Biochemist: The target is an ANTAR domain-containing protein from Mycobacteriaceae.

Target sequence: MISALTPSAEGCAAGVRALDRAEGILVGLRRCRVESAFDEIIGVSQQHVLPVLRVARALVELAEGRAPSDLDAAEVARRHWGDLLPATTTS

Starting minibinder: QKIKEIIKELKNIKKAKKAKKVIYYLLKKVLETILEASDESSWEDFYVIKYEADPDGSRTLYVKIGGIIIIIWVDPNGNLFVQVIEQ

A model of the two together, with the target as the first chain:
Amino acid sequence: MISALTPSAEGCAAGVRALDRAEGILVGLRRCRVESAFDEIIGVSQQHVLPVLRVARALVELAEGRAPSDLDAAEVARRHWGDLLPATTTS
Amino acid sequence: QKIKEIIKELKNIKKAKKAKKVIYYLLKKVLETILEASDESSWEDFYVIKYEADPDGSRTLYVKIGGIIIIIWVDPNGNLFVQVIEQ
């Protein structure tokens, strides 16, 4: 399907994809149901008063090992999910 | 104007009632609809004001997108209730 002509696709589509990806990451890491992963992401964002999609993106970036785009969300993601990720040779 | 579009799309989702296990998918579809109906700059202001996941399977979600507050409640039978507050 052709989707190249969606002018605002980056904002809306990127947000929806980030949430879906974050849910999938947690399902893989926790071996939980997708609805539980959703509940957890929402709860973390509520607890720390951060936008849901920034928290979701931070989890995706953390799992990919990429530089964080939002430092507050990245710290929250690391605190909640950092110990679930494969260990590196350094701490 | 945006509120009317959101309400119309949410009403279409309301018809898709199913067993208790669809509560997650219904709530997720509602959020996707809200994000698609909002302008690009407001999606980064998507905050959860309150989220309750009750033992009976029902979910209540209060979200803020820009200046709009949306209250979404899905009961154990999959009935959807939506209230939109424009400020």
């Amino acid at each position: 399907m052709i989707s190249a002509l969606t002018p605002s696709a980056e904002g809306c589509a990127a947000g929806v994809r980030a949430l879906d990806r974050a849910e999938g990451i947690l399902v893989g890491l926790r071996r939980c149901r997708v609805e539980s992963a959703f509940d957890e992401i929402i709860g973390v964002s509520q607890q720390h008063v951060l936008p849901v999609l920034r928290v979701a993106r931070a989890l995706v970036e953390l799992a990919e090992g990429r530089a964080p785009s939002d430092l507050d969300a990245a710290e929250v993601a690391r605190r909640h999910w950092g110990d679930l990720l494969p260990a590196t040779t350094t701490s | 104007q945006k509120i009317k579009e959101i309400i119309k799309e949410l009403k279409n989702i309301k018809k898709a009632k199913k067993a208790k296990k669809v509560i997650y998918y219904l709530l997720k579809k509602v959020l996707e609809t809200i994000l698609e109906a909002s302008d690009e700059s407001s999606w980064e202001d998507f905050y959860v004001i309150k989220y309750e996941a009750d033992p009976d399977g029902s979910r209540t979600l209060y979200v803020k997108i820009g200046g709009i507050i949306i209250i979404i409640w899905v009961d154990p039978n999959g009935n959807l209730f939506v209230q939109v507050i424009e400020q």

Structural biologist: All structures and binding effects here are predictions from modelled interfaces, not measurements.

Biochemist: The first trial changes the binder's L to R at position 31, E to D at 44 and T to L at 60. What do these residues touch?

Structural biologist: L31, in the first helix, rests against target F38, loop residue E44 pairs with target R54, and T60 has no lasting contact. Predicted affinity falls sharply, with no reliable pose. Arginine may suit that hydrophobic contact poorly.

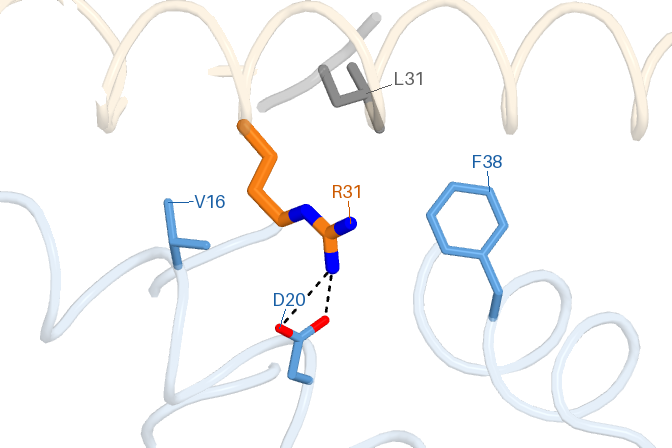
L to R at position 31 near target V16, D20 and F38, with the old side chain gray, the new one orange and target residues blue. Each close-up shows one of several predicted models, with close polar atoms joined by dashes; a bond that most other predictions lack is treated as absent in the text.

Biochemist: What about Y to S at position 24, K to Y at 28 and L to I at 31?

Structural biologist: All three touch target F38. Y24 also hydrogen-bonds to target E23, and K28 forms salt bridges with target D20 and E23. The modelled interaction gets weaker and the placement uncertain, perhaps because both mutations near E23 discard polar contacts.

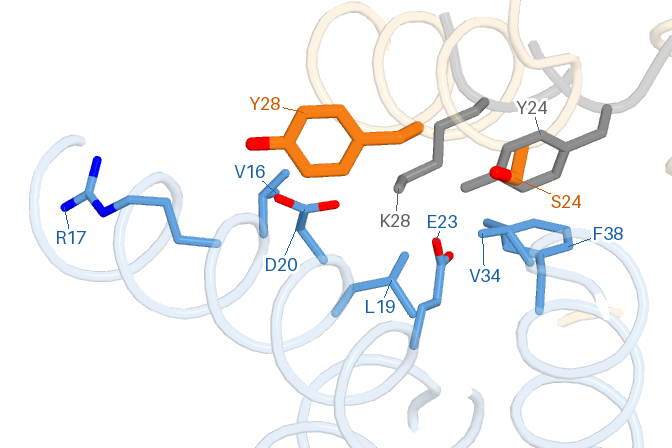
Y to S at position 24 and K to Y at 28, near target D20, E23 and F38.

Biochemist: And L to A at position 35 with Y to F at 47?

Structural biologist: L35 contacts target C12, V16 and L53, while Y47, on the first strand, lies against the target's V49–P51 loop. The pair comes out behind in the prediction, without a dependable pose. Alanine may leave the hydrophobic patch underfilled.

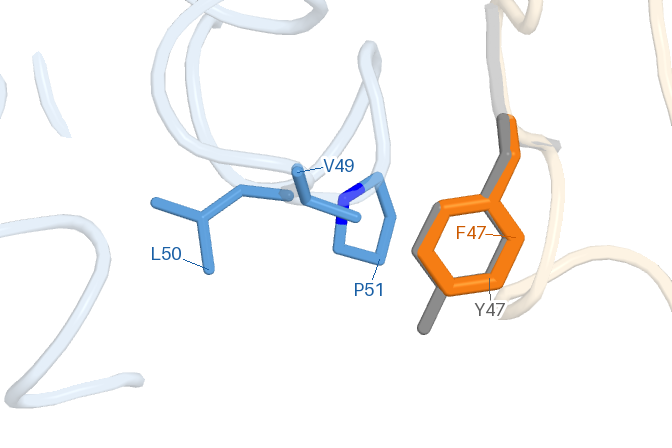
Y to F at position 47 beside target V49, L50 and P51.

Biochemist: Next is E to A at position 32 and L to Q at 61.

Structural biologist: E32 sits near the like-charged target D20, and L61, on the second strand, grazes target I42. The calculation strongly disfavors this variant and cannot place it reliably. Removing repulsion should help, so glutamine might be disturbing the binder's core.

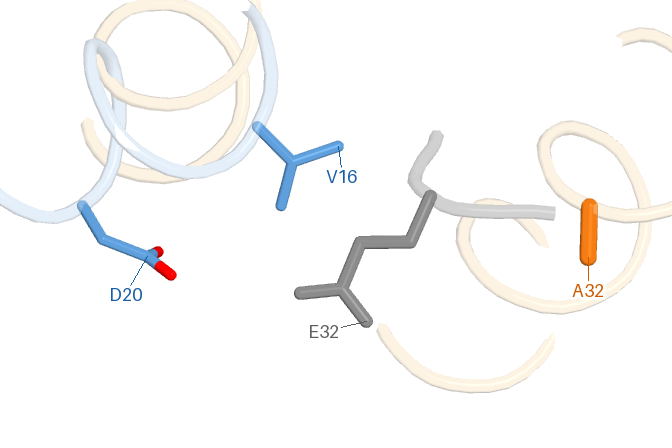
E to A at position 32, overlaid on the parent's pose, near target V16 and D20.

Biochemist: How about K to E at position 28 and L to Q at 35?

Structural biologist: K28 pairs with target D20 and E23, and L35 covers the target patch around V16. Binding is much less likely, by the model, and no clear pose emerges. Plausibly, acid now faces acid while a polar amide meets a nonpolar surface.

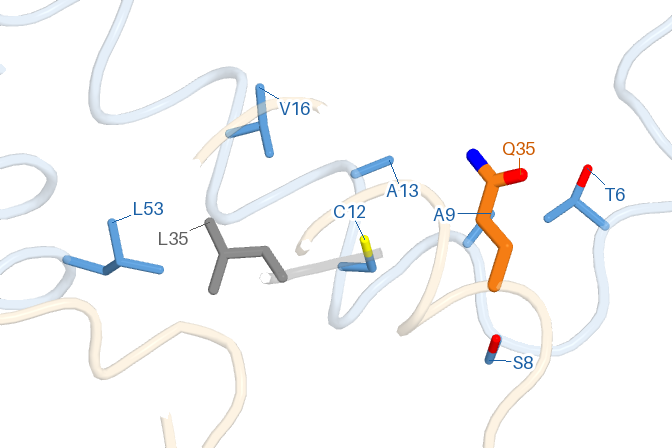
L to Q at position 35, overlaid on the parent's pose, near target C12, V16 and L53.

Biochemist: Suppose we take E to K at position 32, E to F at 40 and R to E at 59.

Structural biologist: E32 neighbors target D20, loop residue E40 brushes target S8, and R59 forms a salt bridge with target D39. Predicted affinity drops steeply, leaving the pose unresolved. Repulsion from D39 could outweigh any benefit at position 32.

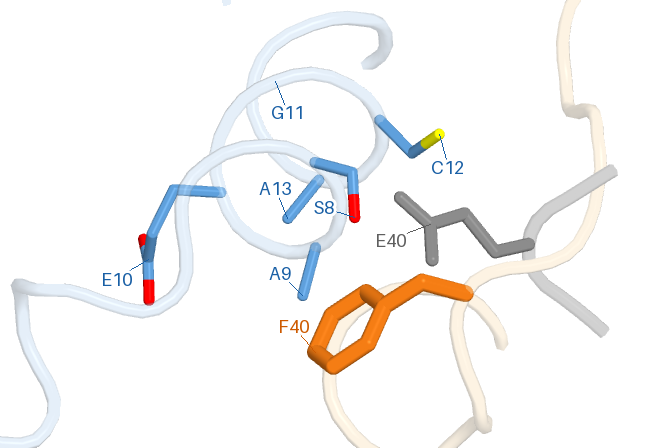
E to F at position 40 near target S8 through A13.

Biochemist: What happens with W to Q at position 43 and Y to L at 47?

Structural biologist: W43, in a loop, leans on target G15 and L53, and Y47 covers the target's V49–P51 loop. The modelled interaction gets much weaker, with no trustworthy placement. Leucine may cover that loop less well than a ring, though either mutation could be responsible.

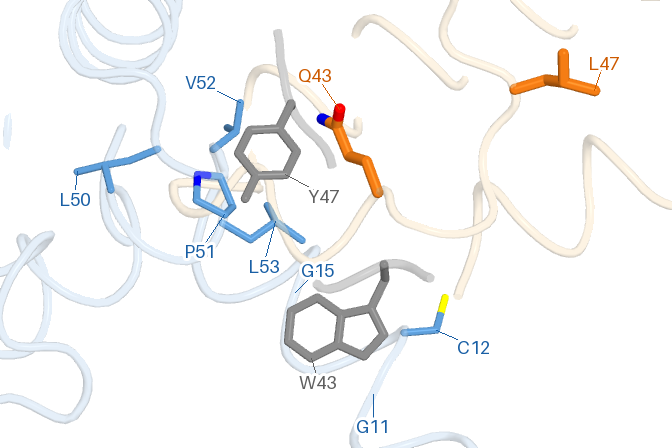
W to Q at position 43 and Y to L at 47, overlaid on the parent's pose, near target G15, P51 and L53.

Biochemist: Now Y to R at position 24, W to E at 43 and V to I at 48?

Structural biologist: Y24 hydrogen-bonds to target E23, W43 touches target G15 and L53, and V48 meets target I42, Q46 and V52. This combination comes out ahead in the prediction and becomes the parent sequence. R24 forms a salt bridge with E23 while still touching target V34 and F38, E43 pairs with target R57, and I48 keeps valine's partners. Binder K20 also gains a hydrogen bond to target S36. Better charge matching probably helps, but no mutation is isolated.

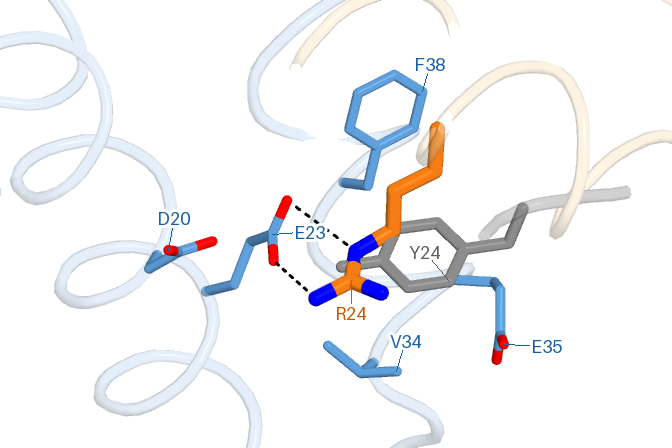
Y to R at position 24 near target E23, V34 and F38.

Biochemist: On that parent, what about L to R at position 31 and E to D at 44?

Structural biologist: L31 now contacts target L53, and E44 pairs with target R54. The variant falls far behind in the prediction and has no settled pose. Arginine may bury a charge, and aspartate has less reach.

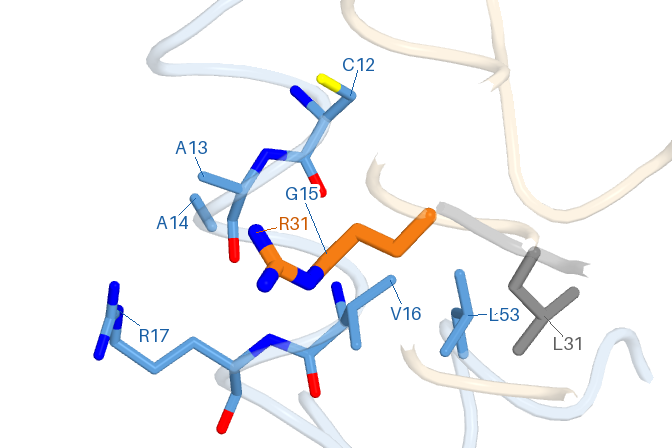
L to R at position 31, overlaid on the parent's pose, near target G15, V16 and L53.

Biochemist: And L to V at position 35, E to W at 44 and I to L at 48?

Structural biologist: L35 touches target C12, E44 pairs with target R54, and I48 nestles against target I42 and V52. Predicted affinity falls a long way, and the placement is doubtful. Tryptophan cannot form the salt bridge, and the altered aliphatic shapes may fit poorly.

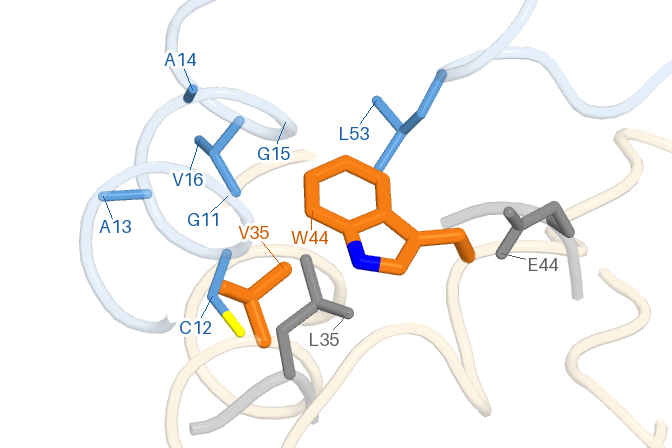
L to V at position 35 and E to W at 44, near target C12, V16 and L53.

Biochemist: Then L to V at position 27, S to L at 42 and Y to M at 51?

Structural biologist: L27 contacts target F38, S42 has no regular partner, and Y51 hydrogen-bonds to target D39 and the Q46 region, the latter through a backbone group. The calculation heavily disfavors the set and finds no convincing pose. Valine may fall short of F38, and methionine lacks tyrosine's hydroxyl.

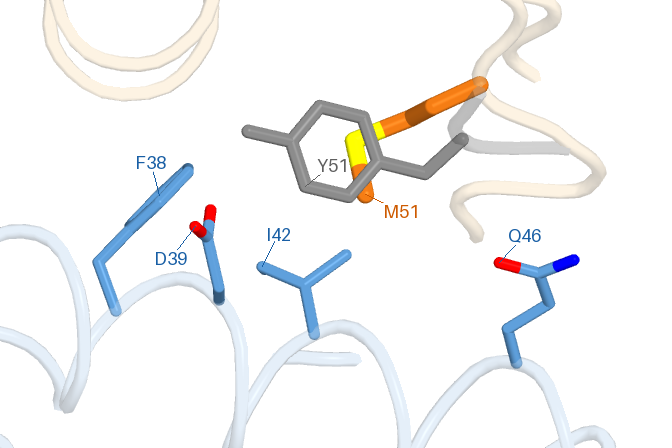
Y to M at position 51 near target D39, I42 and Q46.

Biochemist: What of L to A at position 26 and W to T at 73?

Structural biologist: Neither L26, in the first helix, nor W73, on the third strand, consistently touches the target. The modelled interaction gets much stronger, and both mutations enter the parent sequence. The new residues make no lasting contact either. Elsewhere, binder D45 replaces E44 as the partner of target R54 and touches target P51, R24 reaches target E35, and Y51 loses its bond to target Q46. The binder may settle differently, but the contacts don't explain so large a gain.

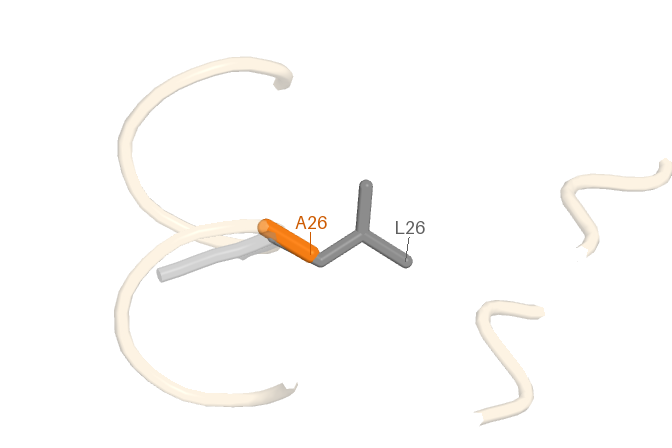
L to A at position 26, with no target residue close enough to be drawn.

Biochemist: From there, V to T at position 22, F to L at 46 and Y to M at 51?

Structural biologist: V22 has no steady partner, F46 touches target L53 and shares a backbone hydrogen bond with target V52, and Y51 hydrogen-bonds to target D39. This design is less likely to bind, by the model. T22 skims target E35, L46 keeps the backbone bond but loses L53, and M51 touches D39 without the hydrogen bond. Binder K20 also loses its hold on target E35, S36 and D39. Together, these losses probably account for the decline.

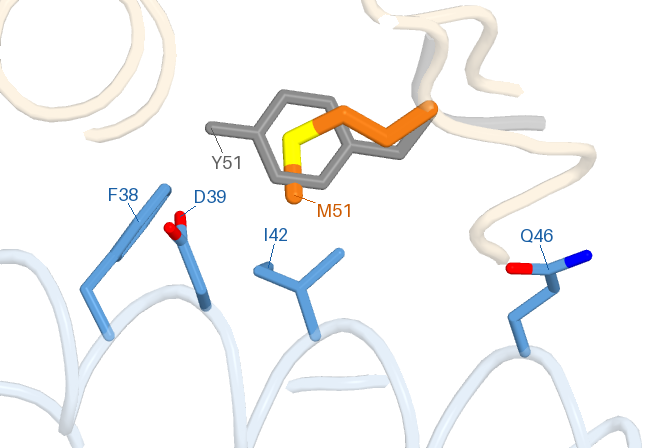
Y to M at position 51 beside target F38, D39 and I42.

Biochemist: How do L to R at position 31, T to K at 33 and I to L at 49 fare?

Structural biologist: L31 lies against target L53, T33 lacks a stable contact, and I49 just reaches target Q46. The modelled interaction weakens greatly, with no credible pose. Charge at a hydrophobic contact is again a suspect.

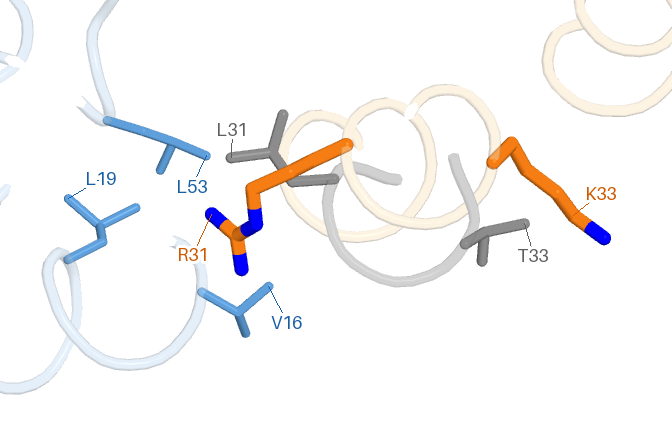
L to R at position 31 and T to K at 33, near target V16, L19 and L53.

Biochemist: And L to R at position 31 with E to D at 44, on this parent?

Structural biologist: L31 contacts target L53, which E44 now only grazes. The pair is strongly disfavored by the calculation and cannot be placed with confidence. Since E44 has no salt bridge to lose here, suspicion falls mainly on arginine.

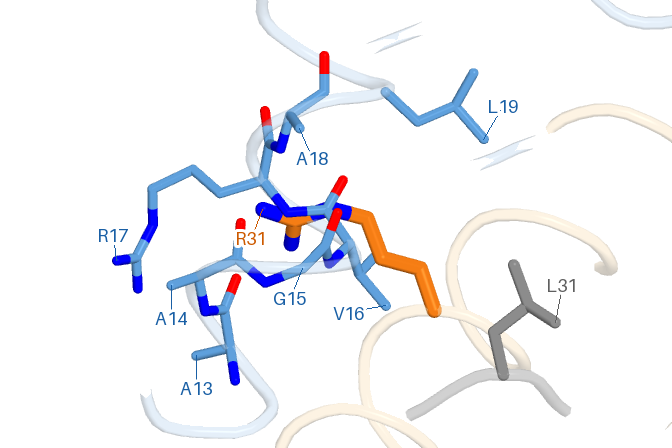
L to R at position 31, overlaid on the parent's pose, near target G15, V16 and L19.

Biochemist: What about L to M at position 35, E to D at 40 and F to H at 46?

Structural biologist: L35 meets target C12, E40 has no persistent contact, and F46 holds target V52 and L53. Predicted affinity falls substantially, and the pose shifts. M35 only brushes L53, D40 stays unengaged, and H46 loses its contacts, backbone bond included. Binder Y47 slides from target V49 and L50 to L53, and I48 leaves target I42. The more polar histidine may help dislodge this segment.

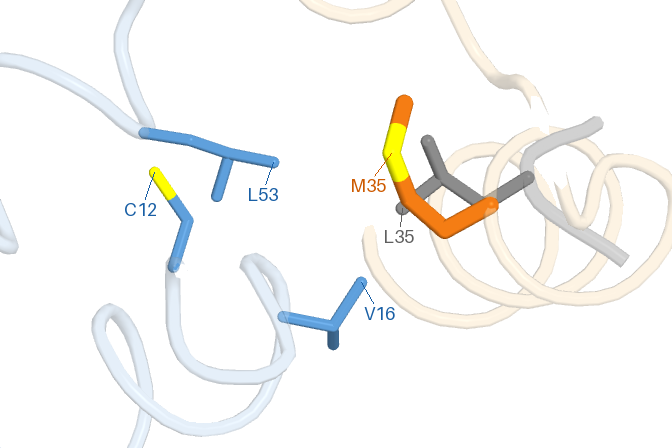
L to M at position 35 near target C12, V16 and L53.

Biochemist: And R to I at position 24, L to N at 31 and I to M at 49?

Structural biologist: R24 pairs with target E23 and lies across target V34, E35 and F38. L31 touches target L53, and I49 skims target Q46. The variant comes out far behind in the prediction, its pose undetermined. Isoleucine cannot pair with E23, and asparagine probably suits L53 poorly.

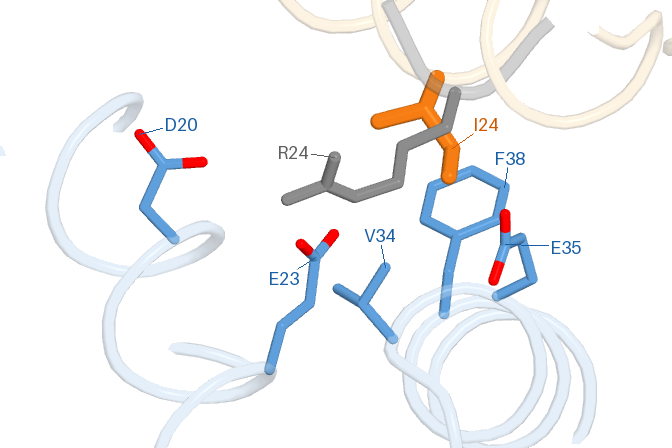
R to I at position 24 near target E23, V34 and F38.

Biochemist: Which design is best overall?

Structural biologist: The one carrying R24, A26, E43, I48 and T73. It has a confidently modelled interface and is far more likely to bind than the start, by the model.

Its sequence: QKIKEIIKELKNIKKAKKAKKVIRYALKKVLETILEASDESSEEDFYIIKYEADPDGSRTLYVKIGGIIIIITVDPNGNLFVQVIEQ

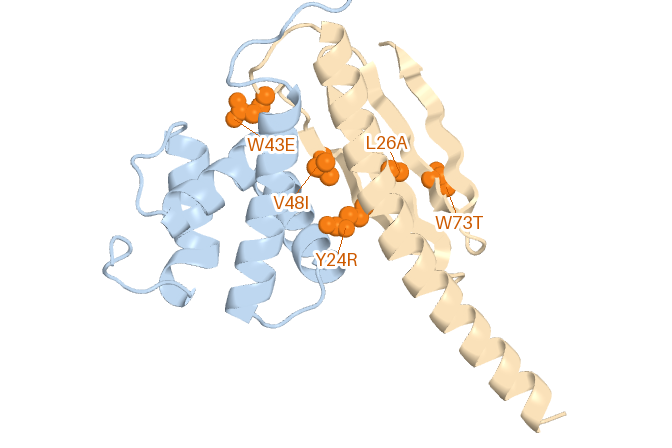
The whole complex, with the target pale blue, the binder pale orange and side chains that differ from the start as orange spheres.

Biochemist: So what does this target want from a binder?

Structural biologist: The predictions favor hydrophobic contacts bordered by matched charges. Binder leucines 27, 31 and 35 cover target F38, L53 and C12. Binder F46, Y47 and I48 grip the target's V49–L53 stretch, aided by a backbone hydrogen bond to V52, and binder Y51 offers a hydroxyl to target D39.

Positive side chains at binder positions 24 and 28 meet target E23 and D20, and those at 20 and 59 meet D39. Acidic ones at 43 and 45 meet target R57 and R54. Away from the interface, smaller residues at 26 and 73 are favored as a pair.

Mutations always come in groups here, so individual preferences are inferences. Still, the predictions argue against polar or charged residues at 31, acids at 28 or 59, and giving up the leucine at 35 or the aromatic residues at 46, 47 and 51.